User: The target is the S1 motif domain of spinach small ribosomal subunit protein bS1c: DVVVKGKIVGANKGGVVALVEGLRGFVPFSQISSKSSAEELLEKEIPLKFVEVDEEQSRLVMSNR

The starting binder is a nanobody: EVQLVESGGGLVQAGGSLRLFCAASGFTVSNSYNAWLRQAPGKRREWVALIRPDGSTNYAKSVKDRFTISRDNAKNTVSLQMNSLKPEDTAIYFCAKINGSRFVSTLSWGQGTQVTVSS

Folding the sequences together gives this model.
Amino acid sequence: DVVVKGKIVGANKGGVVALVEGLRGFVPFSQISSKSSAEELLEKEIPLKFVEVDEEQSRLVMSNR
Amino acid sequence: EVQLVESGGGLVQAGGSLRLFCAASGFTVSNSYNAWLRQAPGKRREWVALIRPDGSTNYAKSVKDRFTISRDNAKNTVSLQMNSLKPEDTAIYFCAKINGSRFVSTLSWGQGTQVTVSS
Repeated sequence: DVVVKGKIVGANKGGVVALVEGLRGFVPFSQISSKSSAEELLEKEIPLKFVEVDEEQSRLVMSNR
Repeated sequence: EVQLVESGGGLVQAGGSLRLFCAASGFTVSNSYNAWLRQAPGKRREWVALIRPDGSTNYAKSVKDRFTISRDNAKNTVSLQMNSLKPEDTAIYFCAKINGSRFVSTLSWGQGTQVTVSS
């Protein structure tokens, strides 16, 4: 059970970007448990889990679920 | 240049133990986020364990209490102690460094080392 807190610092068409202790993880909208918009999440701290790496782009991917 | 070289993989019986090693160069392991990931045949590469610069760790639920990530700052290595191994732990294990970025962080990883757990 690996939950960290991340601050939402940005968004794109596919999801939001969270800052976790200097790392930037991508959180797809499908991995956000609330119905909040990206704008409503901006600058908020939410609980996140490390879930996978996007193999094509080697990106850090996280989940709020 | 960042390089990660995994070793220590092999064939082991279920219930057994194995220790993986990762030799790092081009960065200092104590100053970075390092991880182990694994990829079983036909599956996506999945998160196994993380060690942070401050030494704190996180584990996937499937391996918690069985696997331990650690590092040796003097040798600039990262290790994964794997106990109570199960056939479902069979995979290629990759050592990784999480790279900082002004956008989304990326990972660098090595070639991987095969772990095969037989029943």

Which part of the target is the site?

Reply: It spans strands and loops around target residues 1–4, 17–26 and 50–60, mixing hydrophobic and charged side chains. Numbering is sequential along each chain, with no antibody scheme. All structures and binding outcomes here come from computation rather than measurement.

User: The first trial changes binder Asn58 to Asp in CDR2. Is that beneficial, detrimental or neutral?

Reply: The starting design has no reliable placement on the target, so Asn58 has no assignable contacts. The prediction is neutral. Placement stays uncertain with Asp, and the start remains the current lead.

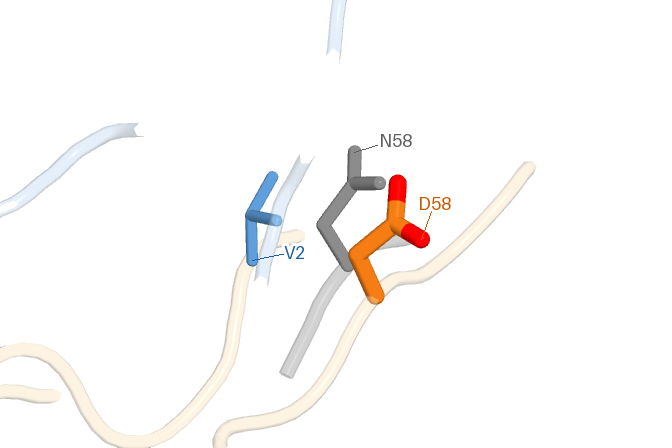
Binder Asn58 to Asp is shown with target Val2, with the old side chain gray, the new one orange and target residues blue. Only one of the repeated predictions is pictured each time, with dashes for its possible hydrogen bonds; the text counts only contacts that most of the models share.

User: Are Ile98 to Tyr and Ser105 to His, together in the binder's CDR3, likely to harm binding?

Reply: Neither original residue has known partners. The pair is predicted to be harmful and is dropped. Without a trustworthy complex, the cause is unclear.

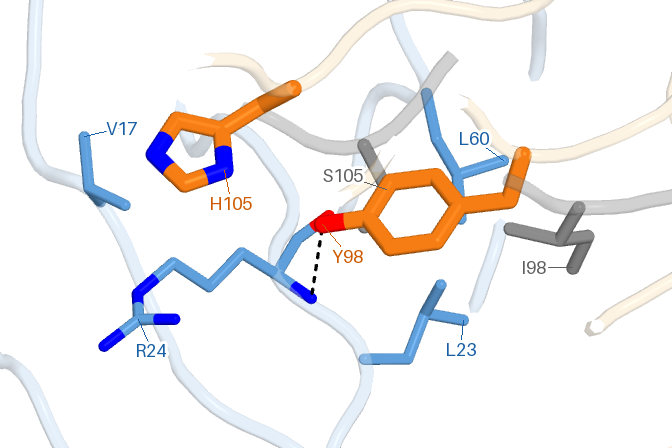
Binder Ile98 to Tyr and Ser105 to His are shown with target Val17, Leu23, Arg24 and Leu60.

User: In what direction, if any, would binder Ser105 to Glu alone move binding?

Reply: From the same unplaced serine, predicted binding moves downward. No dependable contacts emerge to explain it, and Ser105 stays.

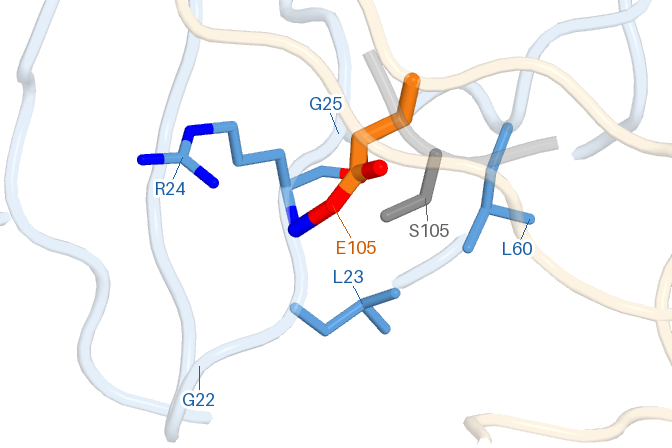
Binder Ser105 to Glu is shown with target Gly22, Leu23, Arg24, Gly25 and Leu60.

User: Which label fits binder Arg102 to Thr in CDR3?

Reply: Arg102's partners are also unknown. The edit is predicted to be slightly detrimental, with the docking still unresolved, so it is left behind.

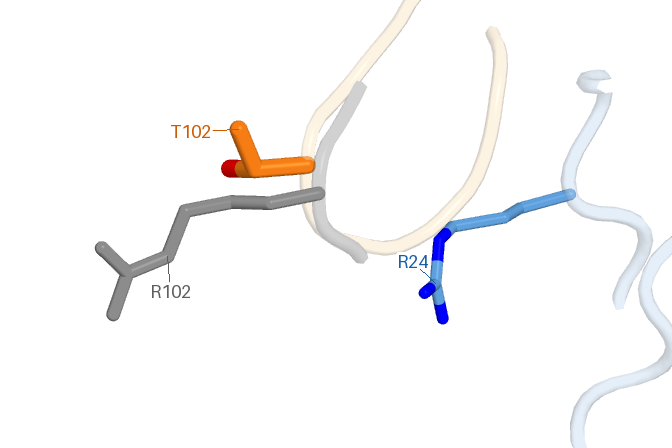
Binder Arg102 to Thr is shown with target Arg24.

User: Is binder Tyr33 to Leu in CDR1, with Arg102 to Tyr, likely to hurt?

Reply: Neither starting residue can be located against the target. The pair is predicted to hurt, for no visible structural reason. The start is still the current lead.

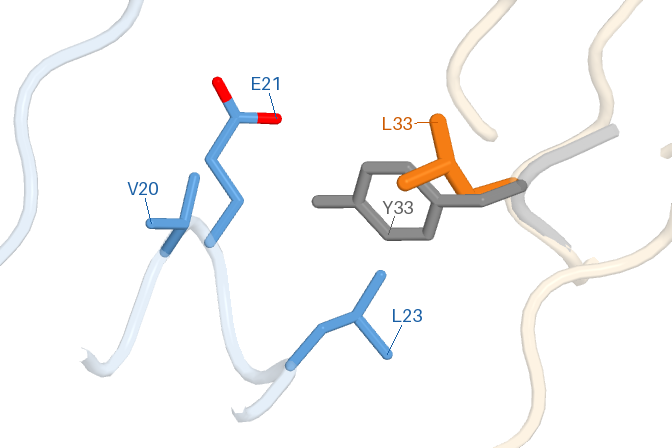
Binder Tyr33 to Leu is shown with target Val20, Glu21 and Leu23.

User: Which way would binder Tyr33 to His, with Arg52 to Tyr in CDR2, move binding?

Reply: Again the old contacts are undefined. Predicted binding moves upward, and this becomes the current lead, now with a credible pose. His33 hydrogen-bonds to the backbone of target Glu21 and rests against target Gly22 and Leu23, while Tyr52 lies against Glu21. The two rings may fit this stretch well, though neither edit is tested alone.

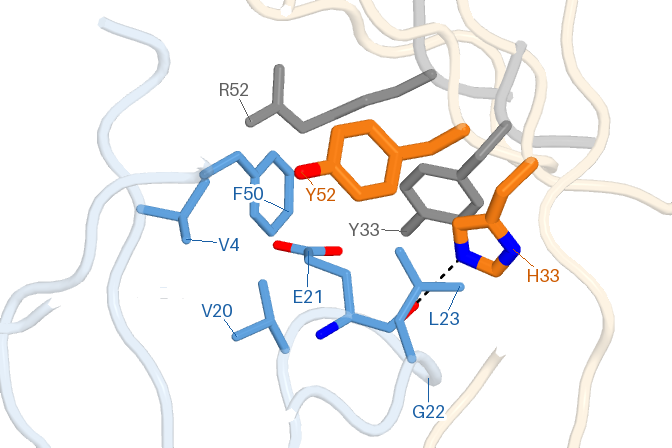
Binder Tyr33 to His and Arg52 to Tyr are shown with target Val4, Val20, Glu21, Gly22, Leu23 and Phe50.

User: How would you label binder His33 to Gly with Leu107 to Tyr in CDR3?

Reply: His33 holds the contacts just described. Leu107 sits against target Val53 and Leu60 and shares a backbone hydrogen bond with target Ser58. The prediction is strongly detrimental, and both edits are dropped. The pose becomes unreliable. Glycine removes the ring and loosens the loop, a plausible cause, but this trial cannot separate the edits.

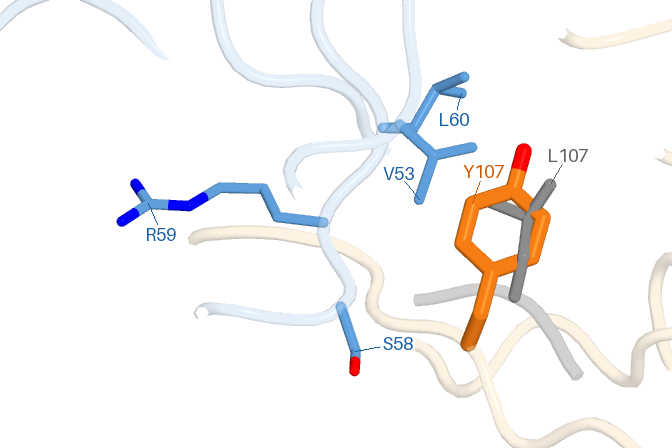
Binder Leu107 to Tyr is shown with target Val53, Ser58, Arg59 and Leu60.

User: Would binder His33 to Tyr with Ser101 to Gly be harmful?

Reply: His33 meets target residues 21–23, while Ser101 in CDR3 only grazes target Arg24. The pair is predicted to be neutral and is not kept. Tyr33 makes the same hydrogen bond with similar packing, Gly101 still grazes Arg24, and binder Trp47 gains a hydrogen bond to the backbone of target Val51. Either ring seems to serve at 33, hinting that Tyr52 mattered more in the earlier gain.

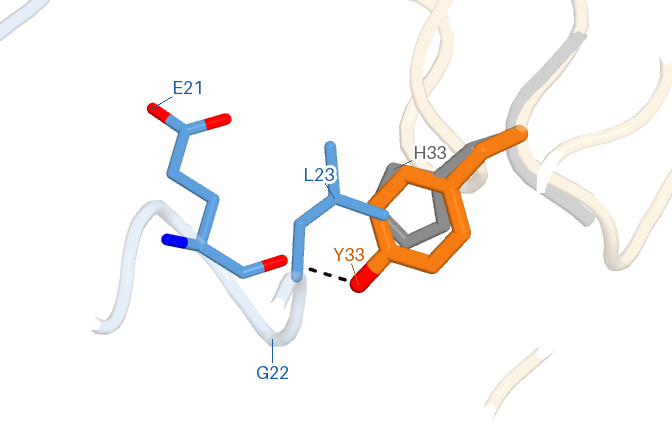
Binder His33 to Tyr is shown with target Glu21, Gly22 and Leu23.

User: Where would binder Arg102 to Glu with Phe103 to Trp take binding?

Reply: Both CDR3 residues just brush target Arg24. Predicted binding stays put, as does the current lead. Both new residues hydrogen-bond to Arg24 through their backbones, and Trp103 reaches target Ala11, Asn12 and Val17. The added contacts bring no clear benefit, perhaps because they are peripheral.

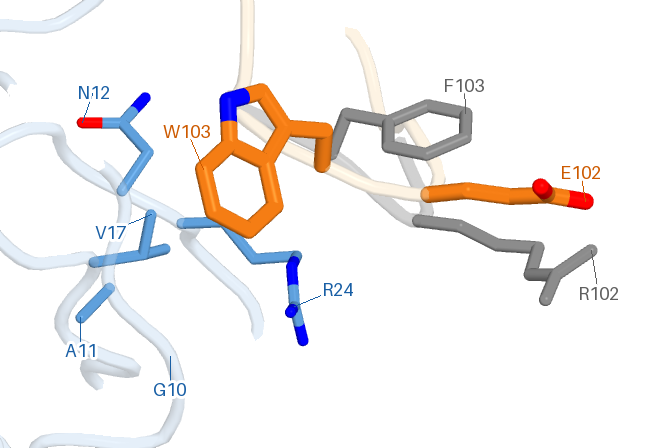
Binder Arg102 to Glu and Phe103 to Trp are shown with target Gly10, Ala11, Asn12, Val17 and Arg24.

User: Is binder Leu50 to Phe in CDR2 beneficial, detrimental or neutral?

Reply: Leu50 nestles against the target's own Phe50. The edit is predicted to be strongly detrimental, and the binder loses its defined placement. A larger, rigid ring probably crowds a spot that leucine already fills, so Leu50 stays.

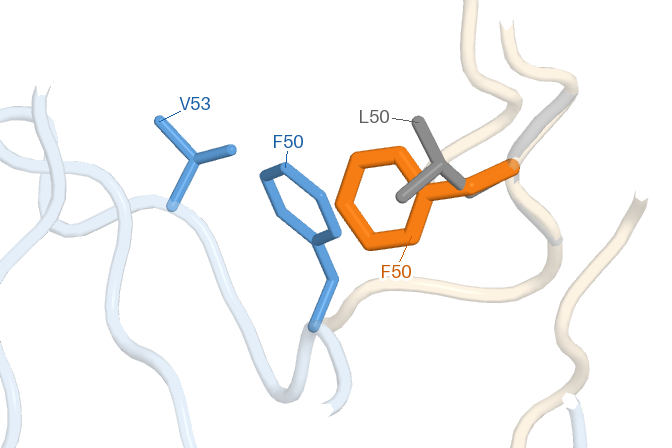
Binder Leu50 to Phe is shown with target Phe50 and Val53, with the old binder laid onto the new pose.

User: Are binder Thr106 to Tyr and Leu107 to Tyr likely to do harm?

Reply: Thr106 leans on target Ser58, and Leu107 meets target Val53, Ser58 and Leu60. The expected effect is neutral, so neither is kept. Tyr106 makes only glancing contact, while Tyr107 preserves leucine's contacts and adds target Arg59. The binder's framework also gains hydrogen bonds to target Val53 and Glu55. Tolerance of Tyr107 here points toward Gly33 as the cause of the earlier loss.

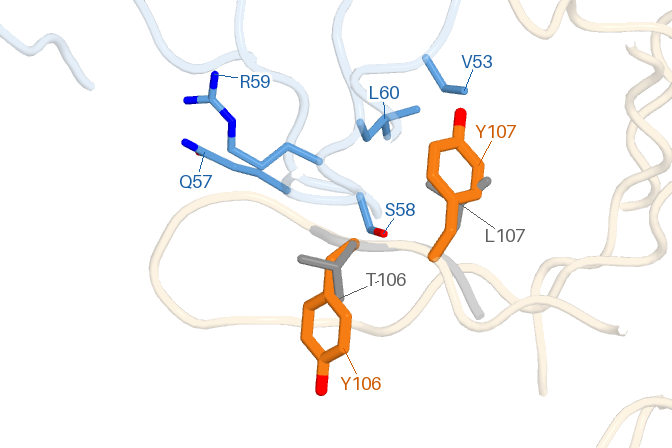
Binder Thr106 to Tyr and Leu107 to Tyr are shown with target Val53, Gln57, Ser58, Arg59 and Leu60.

User: In what direction would binder Asp54 to Ser in CDR2 move binding?

Reply: Asp54 lies close to target Glu21, another negative charge. Predicted binding moves sharply upward, making this the current lead. Ser54 hydrogen-bonds to Glu21, so a repulsion has probably become an attraction. Elsewhere, binder Arg44 switches its salt bridge from target Glu52 to target Asp54, binder Arg45 pairs backbones with target Val53, and binder Leu107 loses touch with target Leu60.

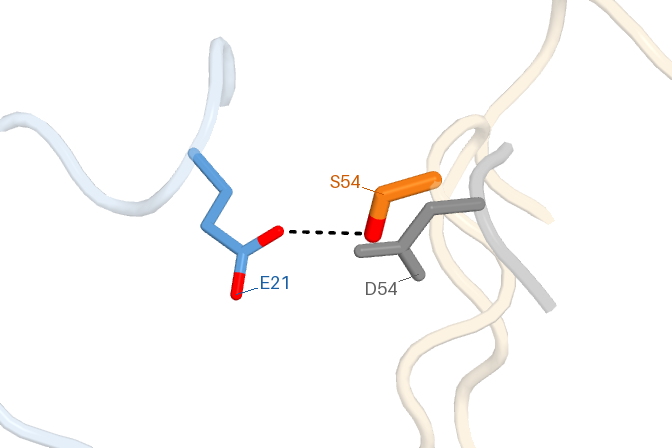
Binder Asp54 to Ser is shown with target Glu21.

User: What label goes with binder Ser105 to Gly?

Reply: Ser105 pairs its backbone with target Arg24 and Leu60, makes another hydrogen bond to Arg24's backbone, and presses against Leu60. The prediction is strongly detrimental, so serine stays. Glycine retains only the backbone pairing with Arg24, and the new framework contacts with target Val53 and Asp54 disappear. Losing the hydroxyl and adding flexibility probably unseats CDR3.

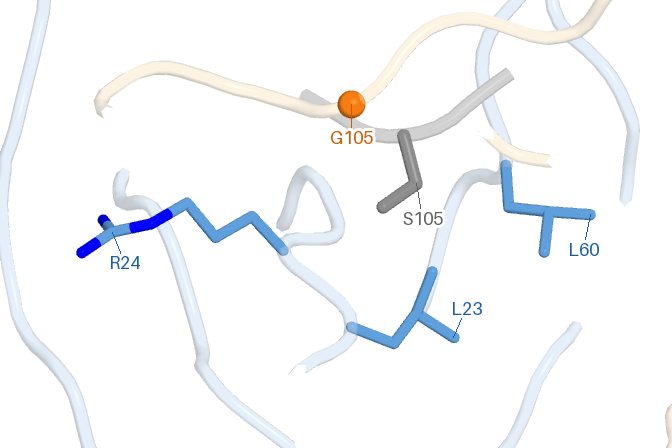
Binder Ser105 to Gly is shown with target Leu23, Arg24 and Leu60.

User: Is binder Phe103 to Glu likely to be harmful?

Reply: Phe103 now hydrogen-bonds to target Arg24 through its backbone. The edit is predicted to be neutral and is not adopted. Glu103 keeps that bond without forming a salt bridge, suggesting that the side chain matters little here.

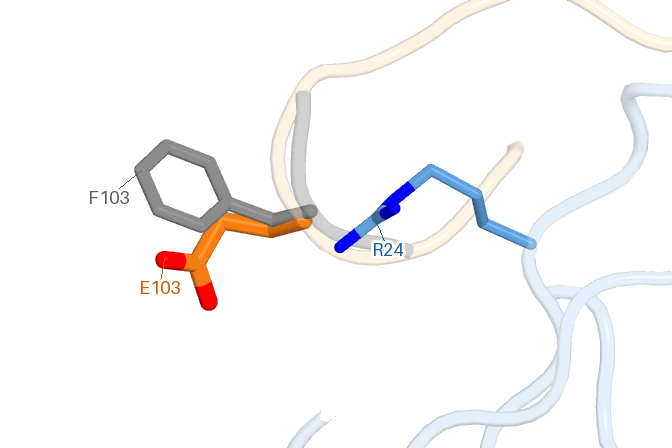
Binder Phe103 to Glu is shown with target Arg24.

User: Which way would binder Ser56 to Asn in CDR2 shift binding?

Reply: Ser56 scarcely reaches target Glu21. Predicted binding moves slightly upward, and the edit joins the current lead. Asn56 hydrogen-bonds to Glu21, probably because its longer side chain spans the gap.

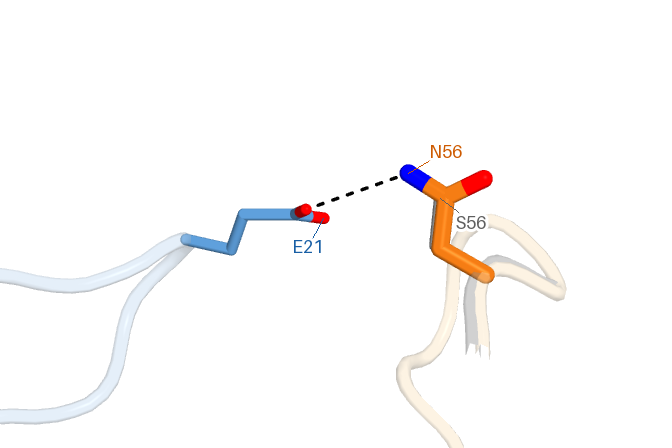
Binder Ser56 to Asn is shown with target Glu21.

User: Which design comes out best overall?

Reply: The one carrying Tyr33 to His, Arg52 to Tyr, Asp54 to Ser and Ser56 to Asn: EVQLVESGGGLVQAGGSLRLFCAASGFTVSNSHNAWLRQAPGKRREWVALIYPSGNTNYAKSVKDRFTISRDNAKNTVSLQMNSLKPEDTAIYFCAKINGSRFVSTLSWGQGTQVTVSS

Its predicted binding is far better than the start's, with moderate confidence in the interface.

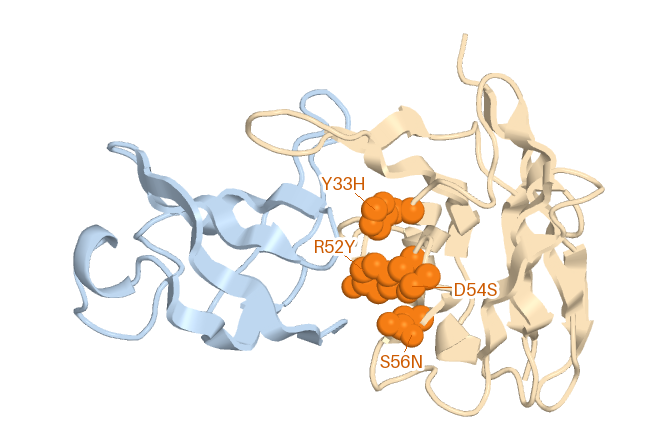
The final complex is shown with the target pale blue, the binder pale orange and side chains that differ from the start as orange spheres.

User: What does this target want from a binder?

Reply: The predictions favor surrounding target Glu21 with neutral hydrogen-bond donors, as binder Ser54 and Asn56 do, and covering target residues 20–23 with rings, His or Tyr at binder 33 and Tyr at 52. They favor a small hydroxyl side chain at binder 105, where serine links target Arg24 and Leu60. Hydrophobic contact comes from binder Leu50 on target Phe50, binder Leu107 or Tyr107 on target Val53, and framework Trp47 on both. Binder 103 tolerates quite different side chains.

They argue against a negative charge at binder 54, phenylalanine's bulk at 50, Gly or Glu at 105 and, less certainly, removing the ring at 33.